Replacements in a minibinder against ribosomal protein bS6

The target is small ribosomal subunit protein bS6 from Desulfobotulus.

Target sequence: MRRYETIFILDPDISEEVRTQILERTTGMIEATGGQIAKIDEWGNRKLAYPIAKKVRGHYFLLDYLCEGDLIYEMERSFRLDDKVLKFLTVLLDKFSSLEKIEAENIAAEKAAAEAAAAMENARDRDDDDDDDDDDDDDRNYDRED

Starting binder sequence: GRAEEVRKELLELAMEYEDLDELLDAAEGIVGPNTKSWKILKKAKSIKDIARKSKEVAEELEKQ

This is the structural model for those sequences.
Amino acid sequence: MRRYETIFILDPDISEEVRTQILERTTGMIEATGGQIAKIDEWGNRKLAYPIAKKVRGHYFLLDYLCEGDLIYEMERSFRLDDKVLKFLTVLLDKFSSLEKIEAENIAAEKAAAEAAAAMENARDRDDDDDDDDDDDDDRNYDRED
Amino acid sequence: GRAEEVRKELLELAMEYEDLDELLDAAEGIVGPNTKSWKILKKAKSIKDIARKSKEVAEELEKQ
């Protein structure tokens, strides 16, 4: 399945109960298609850089999940039709992922952090790791996320 | 931590800005010019690309 990240901003003036209903509708759409939720991150009420629908604040959610790409169209259409959703953005993180792969990545990151902490005790000098040659291969872009 | 806060700020810019050039100016202010994080971000081709690169920036900051 594809790994996506969707951030959406809700009207700050709606109740927690209404926010929960919108969140559960969204996760329900993902799960009904056989998708899987990796993480739900509620950032809370935050000040906006620019007003959206005359609101100067918004309530942020971030979803990290797995699904097939055709769900995204339906989910974003639901957001566009709901006036309580001020804005949303979806990014494809990985074309071929799974909860096992995400967990393996998390375990590897924890191991690398522990090794880096041990290496700091060894006082290594590094002066040449400013290489930024990430391949800008165009295959990393979302073809369907206009 | 610092990495998580920077990622959230970059994602907020991606949500709230409509102009990539304005976004990049604000992002440079967040991560600082002449940083490895800025080198990652300045290659972005779109606002969605900034959102994707925000994870890479957070990973870079955790190495420091």

All structures and binding changes here are computational predictions, not measurements.

The first mutant is A14→W, in the binder's first helix, where the alanine only grazes target L89. Carrying it, the binder is predicted to be greatly impaired in binding relative to the start, which remains the working design. No reliable bound arrangement emerges, possibly because there is too little room for tryptophan.

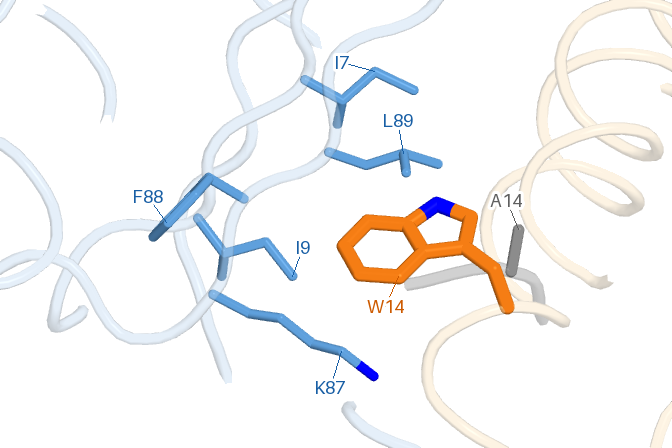
A14→W near target I7, I9 and K87 to L89, with the old side chain in gray, the new one in orange and target residues in blue. Only one of the repeated predictions is pictured each time, with dashes for its possible hydrogen bonds; the text goes by what most predictions agree on, which may be fewer bonds.

R52→K changes a residue in the binder's fourth helix that rests against target V91. As far as predicted binding goes, the replacement is about neutral, and it is not kept. The binder shifts, but lysine still meets V91, suggesting that either long side chain can supply this contact.

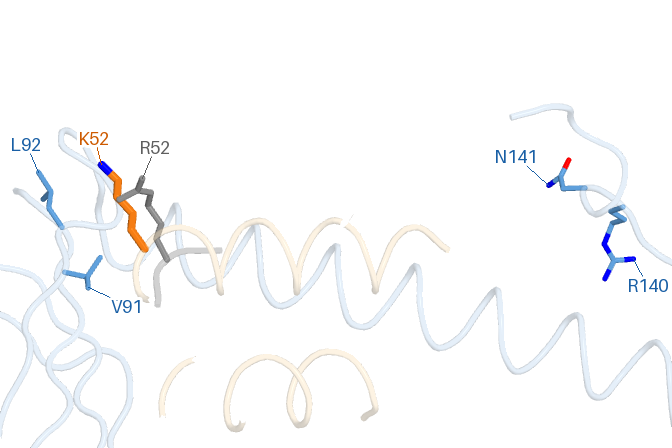
R52→K with target V91 and L92.

K8→R alters a first-helix lysine that lies against target W43. With it, the predicted affinity rises, and this mutant becomes the working design. Arginine keeps the W43 contact and adds a salt bridge to target D41. Its longer reach probably allows that pairing, which seems to outweigh the nearby positive charge of target R46.

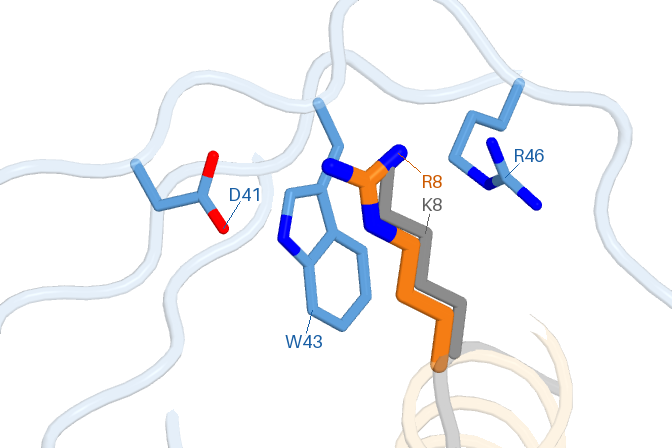
K8→R with target D41, W43 and R46.

The next mutant combines R7→I and R52→K. Binder R7, in the first helix, forms a salt bridge with target E5, while R52 touches target V91. The pair makes predicted binding much weaker, and the binder cannot be placed with confidence. Since R52→K was about neutral earlier, R7→I and the loss of its salt bridge are the likelier cause.

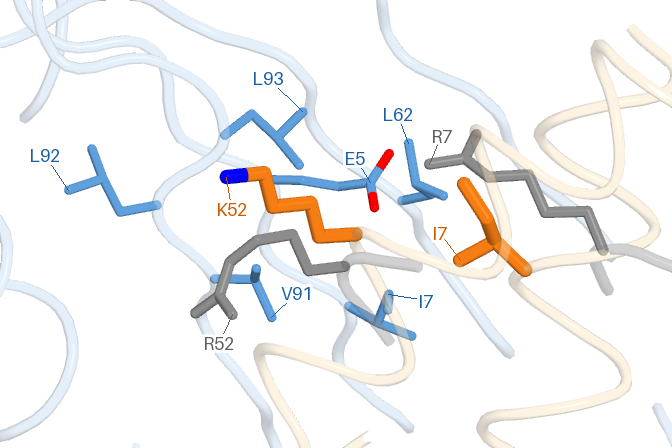
R7→I and R52→K overlaid on the earlier pose, with target E5, I7 and V91.

R8→P comes together with Y17→F. Binder R8 engages target D41 and W43, and Y17, in the loop after the first helix, leans on target Y50. Carrying both, the binder is expected to bind far less well than the working design. It has no dependable pose. Proline cannot pair with D41 and tends to disrupt helices, though its effect cannot be separated from that of Y17→F.

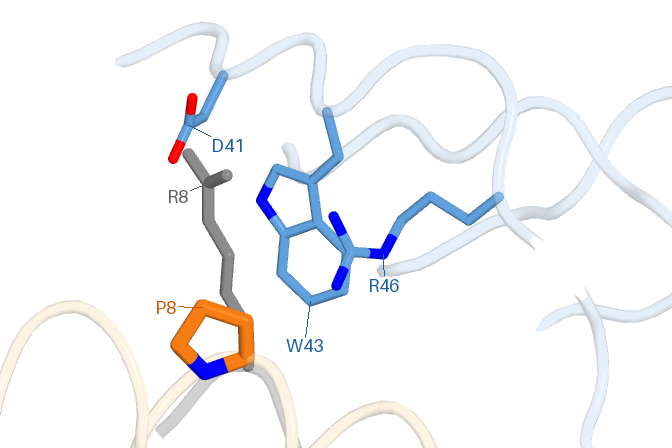
R8→P overlaid on the earlier pose, with target D41, W43 and R46.

E12→M replaces a first-helix glutamate that touches target R46 and Y60 and forms a salt bridge with R46. For modelled binding, the replacement is beneficial, and it joins R8 in the working design. Methionine gives up the salt bridge but still touches both residues and also reaches target W43. A flexible nonpolar chain apparently suits this largely aromatic patch better than a charge does.

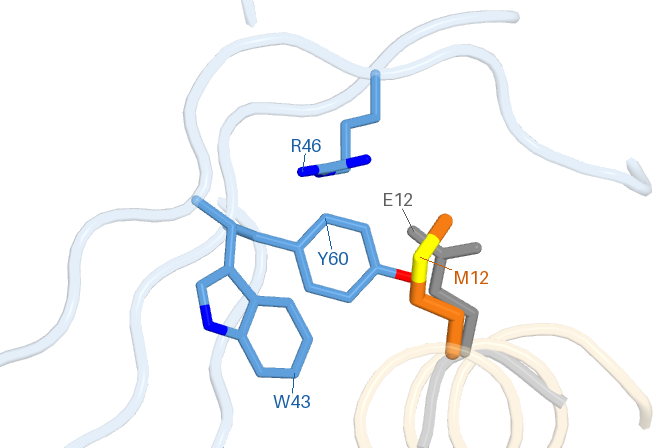
E12→M with target W43, R46 and Y60.

R8→V and M15→E are made together. Binder R8 contacts target D41 and W43, while M15 nestles among target I7, F8, I9, Y60, K87, F88 and L89. With these replacements, the computed affinity falls sharply. No convincing complex forms. Burying a charge in mostly nonpolar surroundings and losing the D41 salt bridge could both contribute.

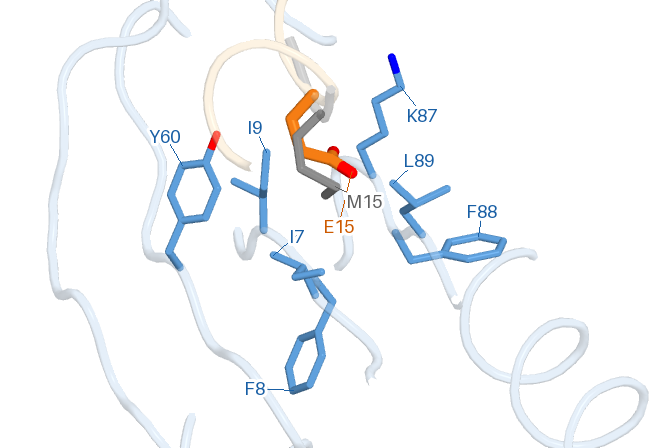
M15→E overlaid on the earlier pose, with target I7, I9, Y60 and L89.

E5→R reverses a charge in the binder's first helix, at a position with no lasting target contact. It makes predicted binding essentially no different and is not carried forward. Arginine finds no steady partner either, which probably explains the indifference.

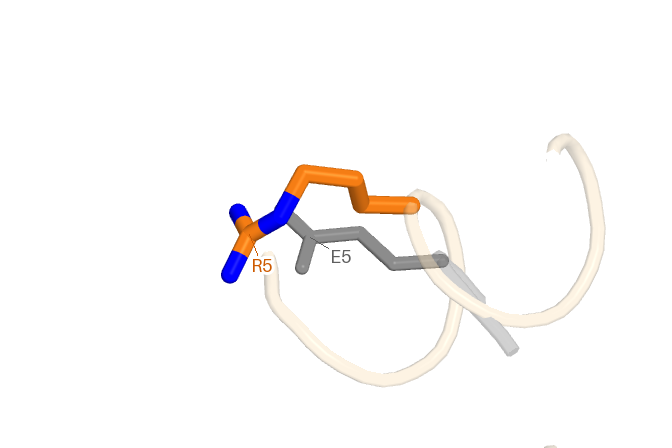
E5→R on the binder, with no target residue near enough to draw.

L11→F is paired with E22→I. Binder L11, in the first helix, sits against target I7 and W43, and E22, in the second, hydrogen bonds to target Y50. Carrying the pair, the binder is severely impaired in modelled binding compared with the working design. Its placement becomes uncertain. Crowding by the ring or loss of the hydrogen bond might be responsible.

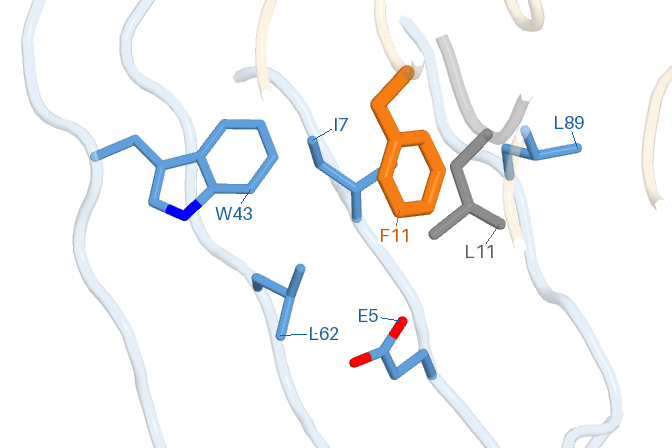
L11→F with target E5, I7, W43, L62 and L89.

R7→F and M12→Y replace the binder's salt-bridge partner for target E5 and the methionine lying across target W43, R46 and Y60. As far as predicted binding goes, the combination is highly detrimental. No trustworthy pose remains. Phenylalanine cannot pair with E5, and tyrosine may fit poorly where methionine can bend, but neither is tested alone.

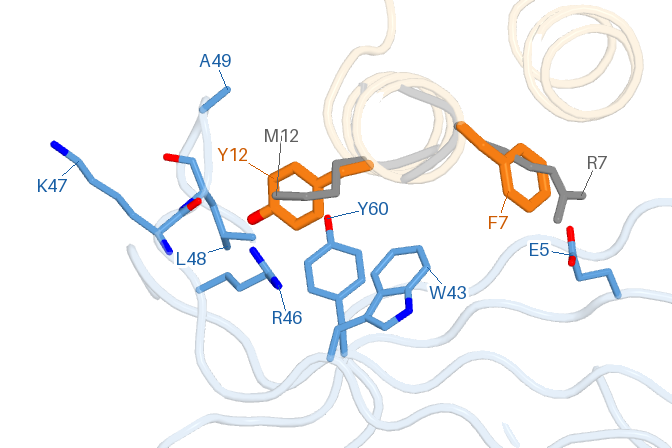
R7→F and M12→Y overlaid on the earlier pose, with target E5, W43, R46 and Y60.

E16→I changes the end of the binder's first helix, where glutamate touches target L48 and A49 and hydrogen bonds to the A49 backbone and to target Y60. With it, the expected affinity falls. Isoleucine touches target A49 and Y50 but makes neither bond, and binder M15 loses contact with Y60. Nonpolar contact alone seems a poor substitute beside this target loop.

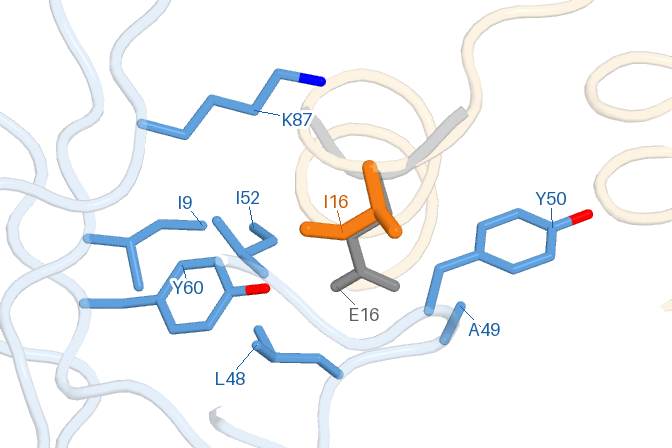
E16→I with target L48, A49, Y50 and Y60.

L11→Y and E16→K change the leucine against target I7 and W43 and the glutamate bonded to target A49 and Y60. Together they make computed binding much weaker. The binder moves, with tyrosine hydrogen bonding to target E5 and additionally touching target L62 and L89, while lysine meets A49 and Y50 without hydrogen bonds. Binder E5 and R52 gain polar contacts, but M12 leaves target W43 and R46, and M15 leaves Y60. The gains presumably fail to repay those losses.

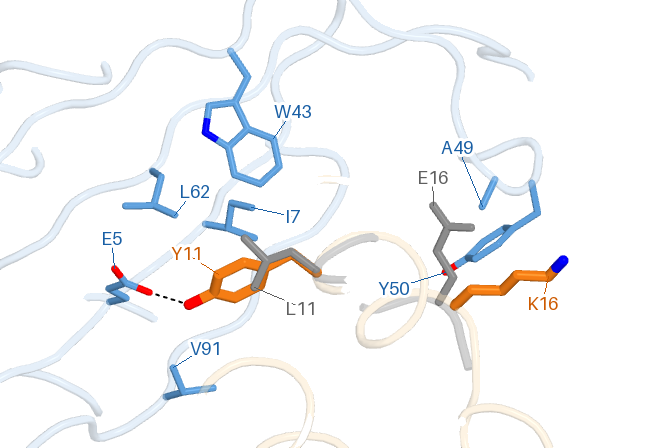
L11→Y and E16→K with target E5, I7, W43, A49 and Y50, the old binder overlaid on the new pose.

E16→H replaces the same glutamate, with its bonds to target A49 and Y60. Carrying it, the binder is predicted to be about unchanged in binding, and the working design keeps E16. Histidine retains a bond to Y60, touches target L48, A49, Y50 and I52, and gains a backbone hydrogen bond to Y50. Binder E5 pairs with target R46, while binder Y17 and E22 lose their hold on the target loop. These changes appear to cancel.

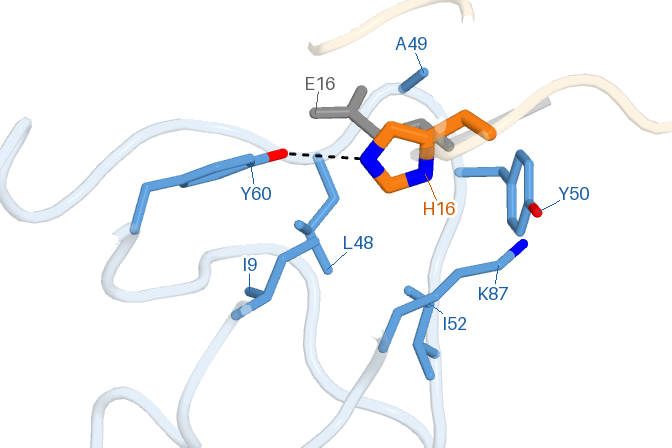
E16→H with target L48, A49, Y50, I52 and Y60.

R8→N puts a short, neutral side chain in place of the arginine that engages target D41 and W43. For predicted binding, this is strongly detrimental. The binder has no well-defined position on the target. Asparagine cannot form the salt bridge and is probably too short to cover W43.

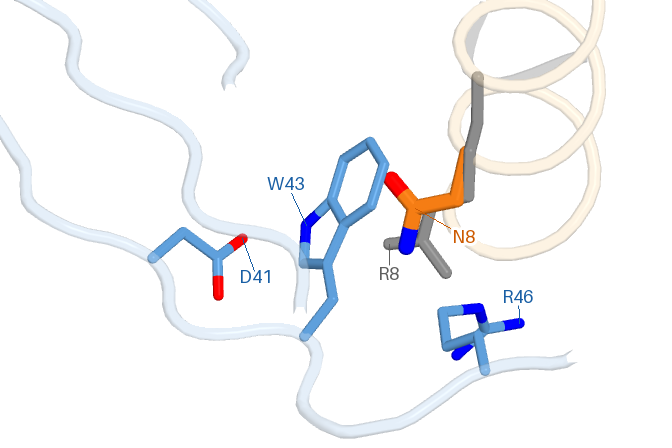
R8→N with target D41, W43 and R46.

R8→E reverses the charge of that arginine, which pairs with target D41 and lies near target R46. With it, the modelled affinity falls steeply. Glutamate still touches target W43 and forms a salt bridge with R46, but now sits near the like charge of D41. Binder M15 and Y17 lose contact with target Y60 and A49, respectively. D41 thus appears to be the more valuable partner for this position.

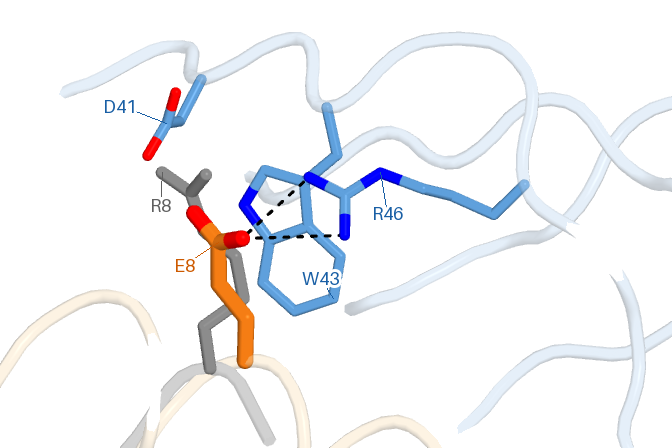
R8→E with target D41, W43 and R46.

L11→W enlarges the binder residue resting on target I7 and W43. It makes predicted binding much weaker. Tryptophan keeps those contacts and adds target E5, L89 and V91, but binder M15 parts from target Y60, and binder Y17 from target A49 and Y50. The large ring probably keeps the rest of the helix from seating, a reading consistent with both double mutants that have a ring here.

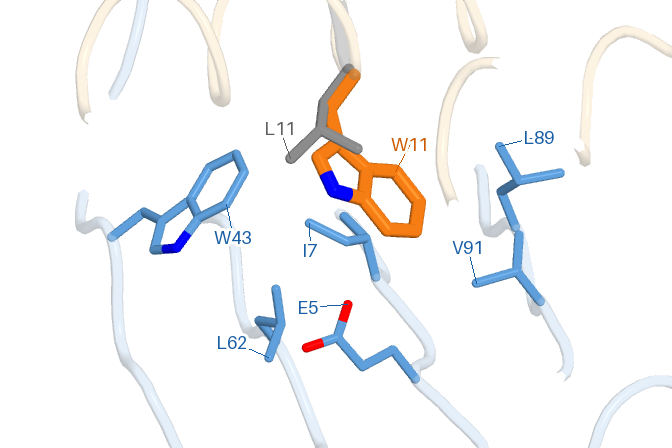
L11→W with target E5, I7, W43, L89 and V91, the old binder overlaid on the new pose.

E16→Q swaps the glutamate bonded to target A49 and Y60 for an amide of similar size. Carrying it, the binder is improved in predicted binding, and Q16 enters the working design. Glutamine touches target L48, A49 and Y50, hydrogen bonds to the backbones of A49 and Y50, and bonds to Y50 through its own backbone as well. The Y60 bond goes, as do the contacts of binder Y17 with A49 and binder E22 with Y50. An amide both donates and accepts hydrogen bonds, which likely suits the loop's backbone.

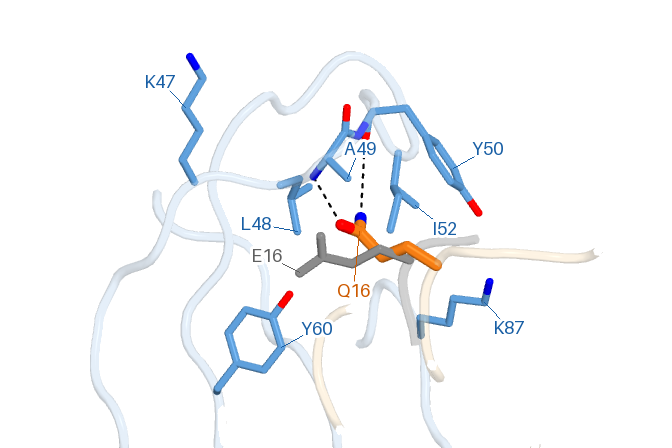
E16→Q with target L48, A49, Y50 and Y60.

G1→N and E59→K change the binder's N terminus and fourth helix, where neither old residue steadily touches the target. As far as computed binding goes, the pair is beneficial, and both are kept. The pose shifts, yet neither new residue makes a lasting contact. The contacts do not explain the gain, and neither replacement can be credited alone.

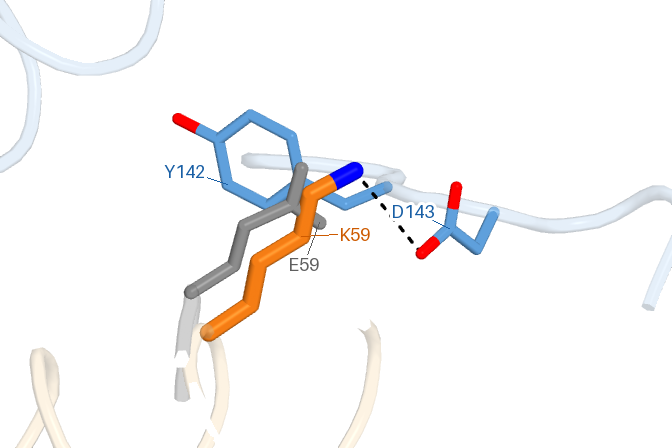
E59→K with target Y142 and D143.

The best design overall carries G1→N, K8→R, E12→M, E16→Q and E59→K. It is predicted to bind far better than the starting design, and its interface is modelled with confidence.

Final binder sequence: NRAEEVRRELLMLAMQYEDLDELLDAAEGIVGPNTKSWKILKKAKSIKDIARKSKEVAKELEKQ

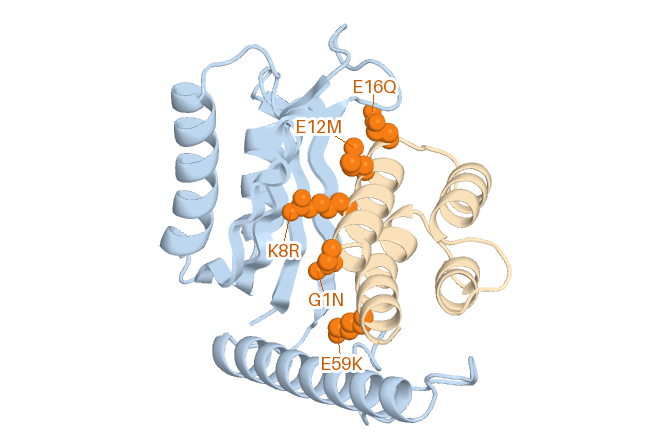
The final complex, with the target in pale blue, the binder in pale orange and the side chains that differ from the start as orange spheres.

Against this target, the predictions favor a binder whose first helix lays moderately sized nonpolar side chains on the target's strands. Binder L11 covers target I7 and W43, M12 spans target W43, R46 and Y60, and M15 sits among target I7, I9, Y60 and K87 to L89. Beside this core, they favor arginines at binder positions 7 and 8, paired with target E5 and D41, and glutamine at position 16 to hydrogen bond with the backbone of target A49 and Y50. From the fourth helix, binder K48 meets target L89 and the T90 backbone, and position 52 meets target V91 about equally well as arginine or lysine.

The predictions disfavor tryptophan at binder position 11 or 14, asparagine or a negative charge at 8, and isoleucine in place of a hydrogen-bonding side chain at 16. The double mutants also caution, less conclusively, against other rings at 11 or 12, a nonpolar residue at 7 and a negative charge at 15. Extra contacts from one side chain are not expected to help when they come at the expense of its neighbors' packing.